# Side-chain changes in a minibinder against Lon protease

The starting design is a 91-residue minibinder that sets its second and third helices against the proteolytic domain of Lon protease from Desulforamulus reducens.

Target: NDEVGTVTGMAWTEVGGDTLVIEVTTYKGTGRMTLTGKLGDVMKESAQAGYSFIRSRAQELGIDQEMFEKWDLHIHIPEGAIPKDGPSAGITMATAMASVLTGRKVRHDIAMTGEITLRGRVLPVGGIKEKVMAAHRAGIKLIILPNDNKKDLEDIPVNIKKQLEFKLVDHIDQVLAIALLE

Starting design: MSEELKEKAKELLKKVEEVGKERGVKIDPEDKETLEIWFEILIDAKEEGLTEKDLSLVEVARRQIKIIEKSVGPNKYPKKLEELLEELEKQ

Predicted complex (target, then binder):
Amino acid sequence: NDEVGTVTGMAWTEVGGDTLVIEVTTYKGTGRMTLTGKLGDVMKESAQAGYSFIRSRAQELGIDQEMFEKWDLHIHIPEGAIPKDGPSAGITMATAMASVLTGRKVRHDIAMTGEITLRGRVLPVGGIKEKVMAAHRAGIKLIILPNDNKKDLEDIPVNIKKQLEFKLVDHIDQVLAIALLE
Amino acid sequence: MSEELKEKAKELLKKVEEVGKERGVKIDPEDKETLEIWFEILIDAKEEGLTEKDLSLVEVARRQIKIIEKSVGPNKYPKKLEELLEELEKQ
Repeated sequence: NDEVGTVTGMAWTEVGGDTLVIEVTTYKGTGRMTLTGKLGDVMKESAQAGYSFIRSRAQELGIDQEMFEKWDLHIHIPEGAIPKDGPSAGITMATAMASVLTGRKVRHDIAMTGEITLRGRVLPVGGIKEKVMAAHRAGIKLIILPNDNKKDLEDIPVNIKKQLEFKLVDHIDQVLAIALLE
Repeated sequence: MSEELKEKAKELLKKVEEVGKERGVKIDPEDKETLEIWFEILIDAKEEGLTEKDLSLVEVARRQIKIIEKSVGPNKYPKKLEELLEELEKQ
């Protein structure tokens, strides 16, 4: 189901590709960001970059400034994910945070991968073939991936590629336009 | 030459991975491939001068290299990767 604050990402490890669900929620607090689950320093840095970008766009996104001062964000990756500390969930976390802060639902049938900078640019990541194969096994219909990873789609079997829609992006604004409903 | 630097970056990343394996630390294949892609982009960009987007990528790559070094433990190869980034950053 389409939900606020829940976004599907993709990862690749020694044991293969897998999807991971990132959950973000908010509650009254002092503007803190808490990350739990199988997260490390790279994921924390990526989350901070996404948060900073969203805050810089708060007016355009329709987010009340008090959300950043009086409400905490909690980012969680549920159990079942292989321990991972890599740069490929940046746009996933940013989208989940934007969803919670705007109250807009995220499409349930999408998955995404890519890293984010402070300016909202989307950076390429490794493991595209394995990530696409995992998303396909998980029933995903639309994959959002970095524009600079376009050549990596050549490695995907045609029969699988036909069953998926791909959106190449180079900025988080494009990701939000695709993934956020309403 | 641009291809020579790309091969140097790949070789250094392979060496870091080998040190990790000797110490029982596995580097995710995604992380290694991601860094290979980032170095390739920066090496190609060097000839025309790094843009602000490229400088942001240098910063992200530097952070990832430091995290990998922390995970694998002391060895000379992450420092050599950082030195390569510094060379690419110079205009």

The binder's helix 2 lies against target Trp12 and the loop from Pro124 to Gly127. Helix 3 runs from target Arg119 and Arg121, past Leu123, to Asp41 and Val42. All structures and effects described here are computed predictions, not measurements. Each variant is compared with the reference, the best design so far.

## 1. Glu30Lys/Asp31Ser

In helix 2, Glu30 forms salt bridges with target Lys84 and Lys131 and hydrogen bonds with Ser88 and the Trp12 backbone. Binder Asp31 also pairs with target Lys84. What follows from replacing both acids?

Result: Predicted affinity falls sharply, and no reliable pose emerges. A lysine facing two target lysines is probably repelled, though the two changes are not separated here.

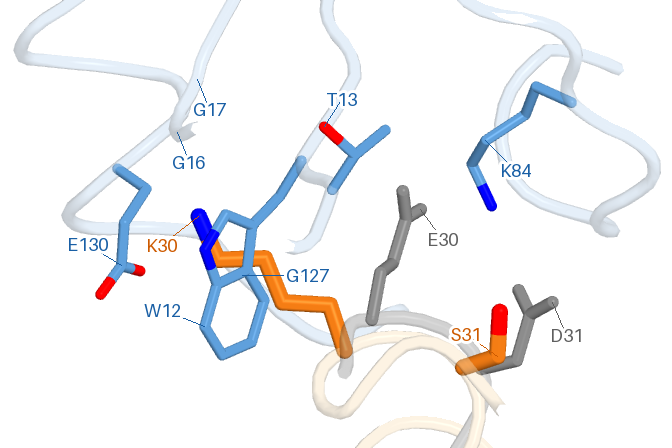
Glu30Lys/Asp31Ser overlaid on the reference pose near target Trp12 and Lys84, with old side chains gray, new ones orange and target residues blue. In every panel, a dashed line is a polar contact in that particular model; the discussion ignores those that don't recur across predictions.

## 2. Glu30Met

Methionine could preserve Glu30's packing against target Trp12, Gly126 and Lys131, but it has no charge. Is packing enough?

Result: The variant is a far poorer predicted binder and cannot be placed with confidence. The carboxylate's polar contacts seem to matter more than its bulk.

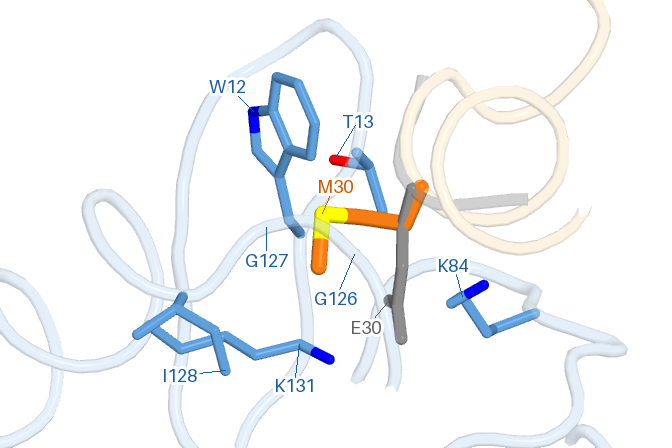
Glu30Met overlaid on the reference pose near target Trp12, Lys84 and Lys131.

## 3. Ile37Lys/Ile67Ala

Ile37 in helix 2 rests on target Pro124, and Ile67 in helix 3 on target Asp41 and Val42. How do lysine and alanine fare in their places?

Result: Together they are expected to hurt badly, leaving the binding mode uncertain. Lost nonpolar contact at either site could be responsible.

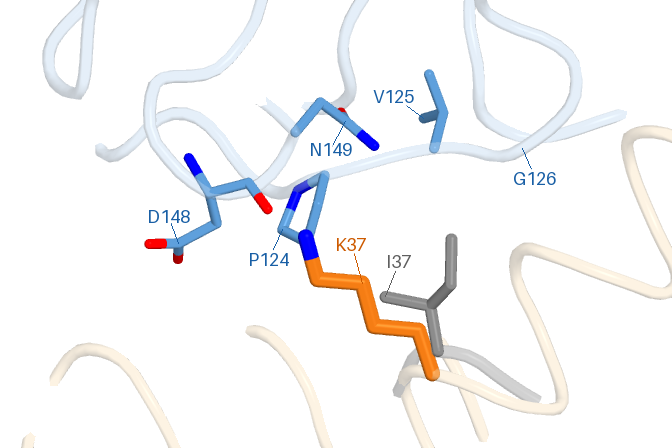
Ile37Lys overlaid on the reference pose near target Pro124 and Val125.

## 4. Ile67Gln

Can a polar amide stand in for binder Ile67 against target Asp41 and Val42?

Result: This change alone is predicted to diminish binding greatly, and the pose is unresolved. Glutamine plausibly gives up hydrophobic contact with target Val42 without gaining a strong interaction in return.

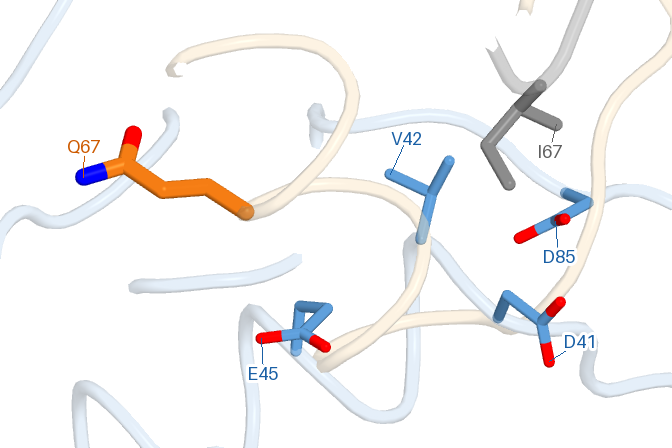
Ile67Gln overlaid on the reference pose near target Asp41 and Val42.

## 5. Pro29Phe/Lys53Gln

Binder Pro29 nestles against target Trp12, Thr13 and Glu14. Binder Lys53 lies along target Arg121 and pairs with Asp148. What do an aromatic ring and a neutral amide do here?

Result: The pair is predicted to be very harmful, with no dependable pose. Phenylalanine may crowd a site where compact proline suits the start of helix 2, but its effect is not isolated.

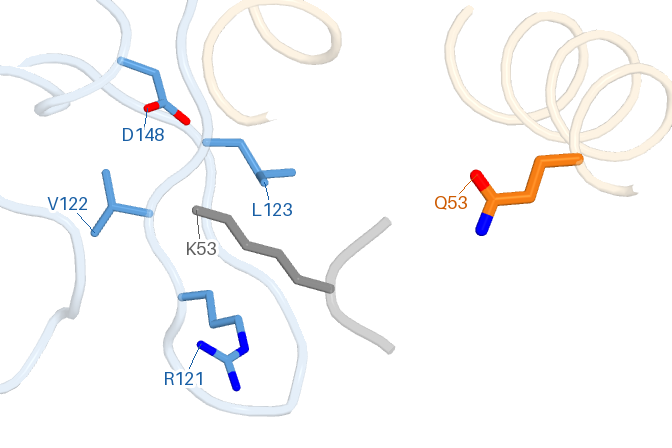
Lys53Gln overlaid on the reference pose near target Arg121 and Asp148.

## 6. Asp31Thr/Lys53Asp

Binder Asp31 and Lys53 form salt bridges with target Lys84 and Asp148, respectively. What if the first charge is removed and the second reversed?

Result: Predicted affinity rises, and this variant becomes the reference. Thr31 touches target Pro87, while Asp53 lies against target Arg121 and makes a backbone hydrogen bond to it. Binder Thr34 gains contact with target Pro87, and binder Trp38 with target Glu115 and Leu123, although Glu30 loses its hydrogen bond to target Trp12. An acid probably suits the neighbouring arginine better than lysine does, but either change could supply the gain.

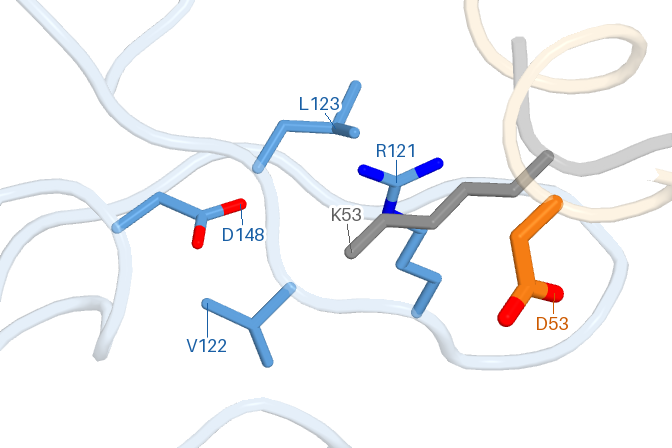
Lys53Asp beside target Arg121, Leu123 and Asp148.

## 7. Lys26Arg

Lys26, in a binder loop, touches target Glu14 and forms a salt bridge with it. Does the choice of base matter?

Result: The change is predicted to be harmless but brings no gain, so the reference stands. Arg26 makes the same salt bridge, which suggests either base serves.

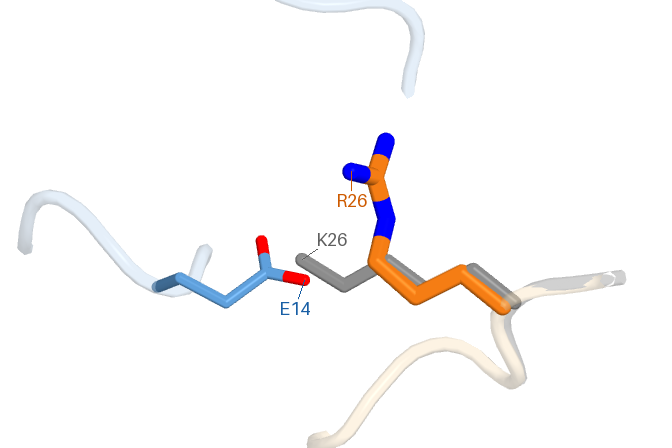
Lys26Arg beside target Glu14.

## 8. Glu30Thr

Binder Glu30 still bridges target Lys84 and Lys131 and hydrogen-bonds to Ser88. How does a short hydroxyl side chain compare?

Result: This is a poorer predicted binder. Thr30 touches target Gly126 and hydrogen-bonds to the Trp12 backbone, but the salt bridges and the Ser88 bond are gone. A neutral polar group apparently replaces only part of what glutamate offers.

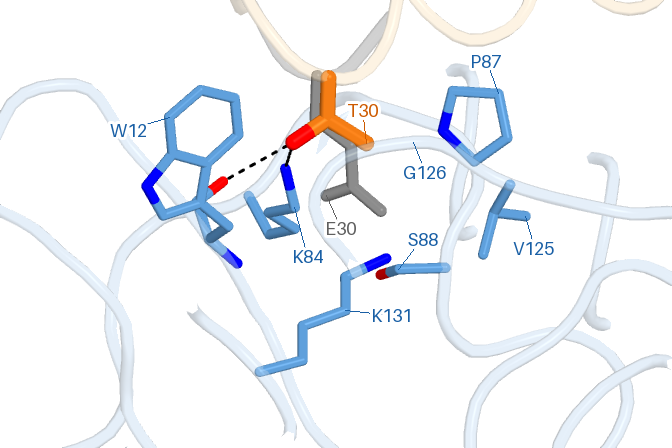
Glu30Thr among target Trp12, Lys84, Ser88 and Lys131.

## 9. Ser56Asp

Ser56 in helix 3 sits against target Thr117. What does a negative charge do here?

Result: The change is predicted to boost binding and joins the reference. Asp56 keeps the contact with target Thr117 and adds a salt bridge to Arg119, the likely source of the gain.

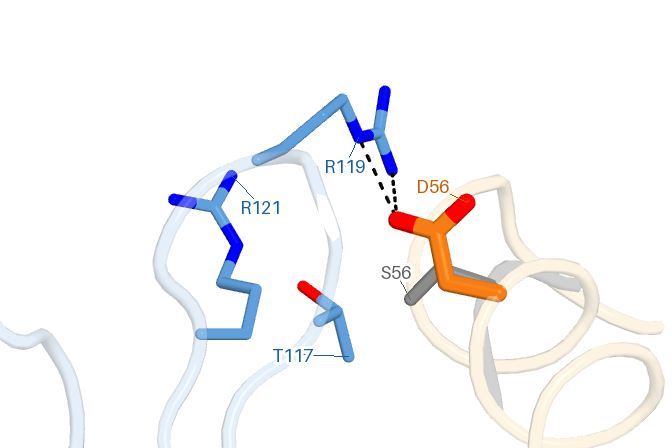
Ser56Asp beside target Thr117, Arg119 and Arg121.

## 10. Asp56Glu/Gln64Glu

Binder Asp56 engages target Thr117 and Arg119, while binder Gln64 leans on target Val42. What happens with glutamate at both positions?

Result: Predicted affinity falls steeply, and the binder has no clear placement. The longer acid may fit poorly at position 56, or glutamate may be unsuitable at 64; this variant cannot distinguish the two.

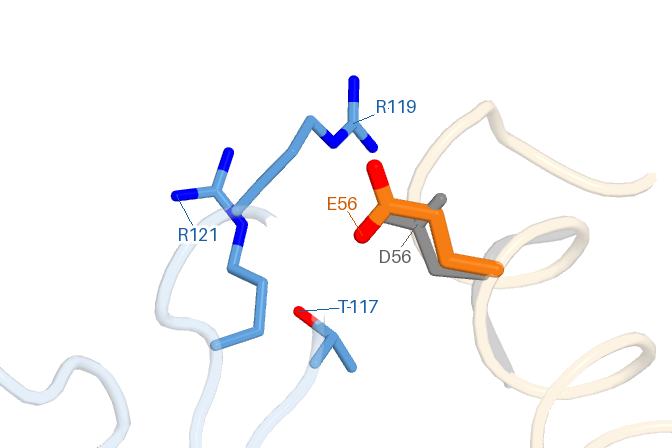
Asp56Glu overlaid on the reference pose near target Thr117 and Arg119.

## 11. Ile67Arg

Binder Ile67 covers target Asp41 and Val42. How does a long, positively charged replacement fare?

Result: Predicted affinity holds about steady, and the reference keeps isoleucine. Arg67 still touches target Val42 and reaches Asp85 for a salt bridge, while binder Asp54 pairs with target Arg121. These charge pairs may provide compensation that neutral glutamine cannot.

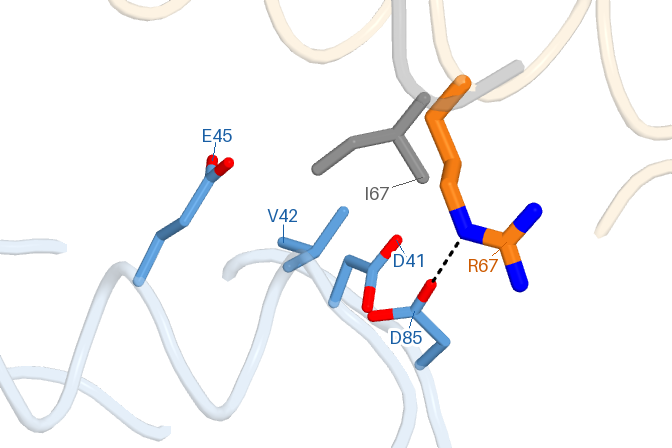
Ile67Arg among target Asp41, Val42 and Asp85.

## 12. Arg63Lys

Arg63 in helix 3 only grazes target Glu45. What difference does lysine make?

Result: The variant is about an equal predicted binder and is not carried forward. Lys63 settles against target Glu45 and forms a salt bridge. The contacts do not explain why no gain follows.

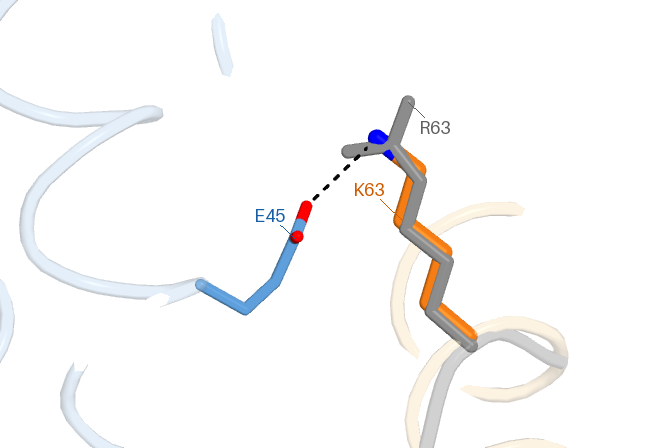
Arg63Lys beside target Glu45.

## 13. Asp56Trp

Binder Asp56 touches target Thr117 and pairs with Arg119. What comes of trading its charge for a large aromatic surface?

Result: Tryptophan is expected to hurt. It spreads over target Ala49 and Glu115 through Leu118, but the Arg119 salt bridge disappears. Binder Thr31 and Thr34 also lose contact with target Pro87, and binder Trp38 with target Leu123. The new packing seems not to repay the lost charge pair and the disturbance to helix 2.

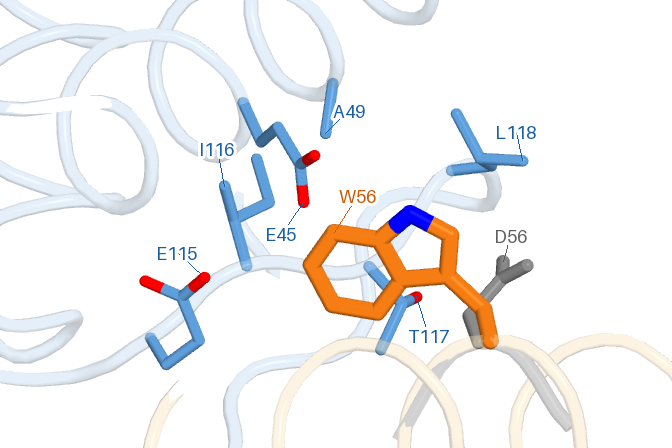
Asp56Trp near target Ala49, Glu115 and Thr117, with the old binder overlaid on the new pose.

## 14. Asp28Tyr/Thr31Ser

Asp28, in the loop before helix 2, pairs with target Lys84, and binder Thr31 touches target Pro87. What if the first grows and the second shrinks?

Result: The combination is predicted to diminish binding severely and yields no trustworthy pose. Tyrosine may be too bulky for this site, though losing threonine's methyl group could also contribute.

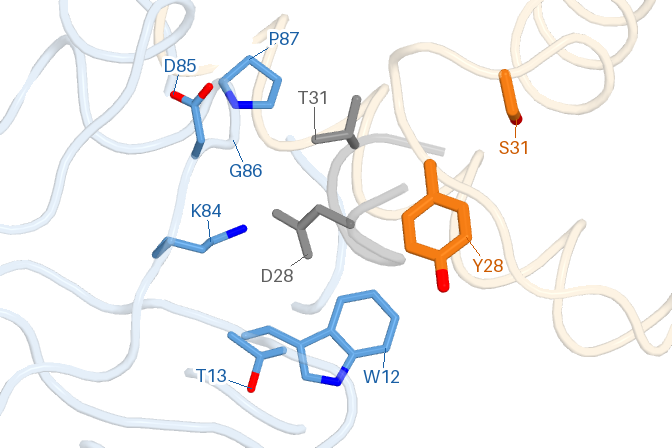
Asp28Tyr/Thr31Ser overlaid on the reference pose near target Lys84 and Pro87.

## 15. Asp28Ser/Gln64Asp

Binder Asp28 makes a salt bridge with target Lys84, and binder Gln64 contacts target Val42. What is the effect of removing one acid and adding another?

Result: This variant is a better predicted binder and becomes the reference. Ser28 just brushes target Asp85 and Gly86, while Asp64 stays on target Val42, close to the like charge of Glu115. Binder Glu30 loses its bridge to target Lys84 but gains packing and a backbone hydrogen bond with Ser88, and binder Arg63 settles onto target Glu45. The changed residues' own contacts do not explain the gain. It may come from these nearby adjustments, and neither change can be credited alone.

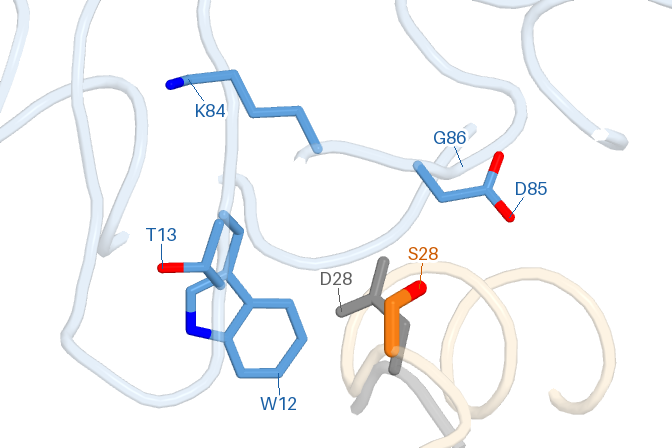
Asp28Ser beside target Lys84, Asp85 and Gly86.

## 16. Glu30Lys

Binder Glu30 now sits against target Trp12 and Pro87, hydrogen-bonds to Ser88 and pairs with Lys131. What does reversing its charge do in this setting?

Result: Predicted affinity falls drastically, with no credible pose, and the reference is retained. Lysine probably breaks the bonds to target Ser88 and repels Lys131.

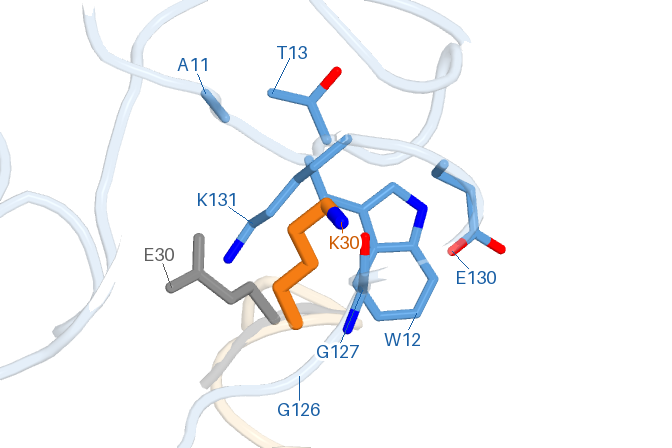
Glu30Lys overlaid on the reference pose near target Trp12 and Lys131.

## The best design and what the target wants

Variant 15 is the best overall. It carries Asp28Ser/Asp31Thr/Lys53Asp/Ser56Asp/Gln64Asp and is a far better predicted binder than the start, with a confidently modelled interface.

Final design: MSEELKEKAKELLKKVEEVGKERGVKISPETKETLEIWFEILIDAKEEGLTEDDLDLVEVARRDIKIIEKSVGPNKYPKKLEELLEELEKQ

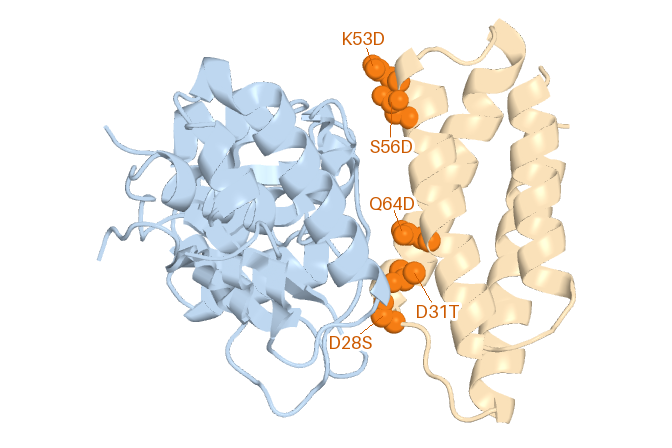
The final complex, with the target pale blue, the binder pale orange and side chains that differ from the start as orange spheres.

On helix 2, the predictions favor glutamate at position 30, where it reaches target Ser88 and Lys131. Threonine there is expected to hurt, and methionine or lysine much more. The rest of the helix supplies close packing: Pro29 on target Trp12, Ile37 and Ile41 on target Pro124, and Trp38 among target Pro87, Glu115 and Leu123. Binder Glu33, Thr34 and Trp38 also hydrogen-bond to the target's backbone. None of these supporting residues is varied alone, so their roles are inferred mainly from the model.

On helix 3, the predictions favor acids facing target Arg119 and Arg121. The final design has Glu52, Asp53 and Asp56 there, with the clearest evidence for Asp56. Binder Leu57 and Val60 cover target Leu123 with nonpolar side chains. Position 67 is served by isoleucine against target Val42, or by arginine, which keeps that contact and adds a salt bridge. Lysine and arginine do about equally well at binder positions 26 and 63.

The predictions disfavor glutamine at binder position 67 and tryptophan at 56. Aromatic residues at 28 or 29, lysine at 37, alanine at 67 and glutamate at 56 or 64 also warrant caution, although each appears only alongside another change.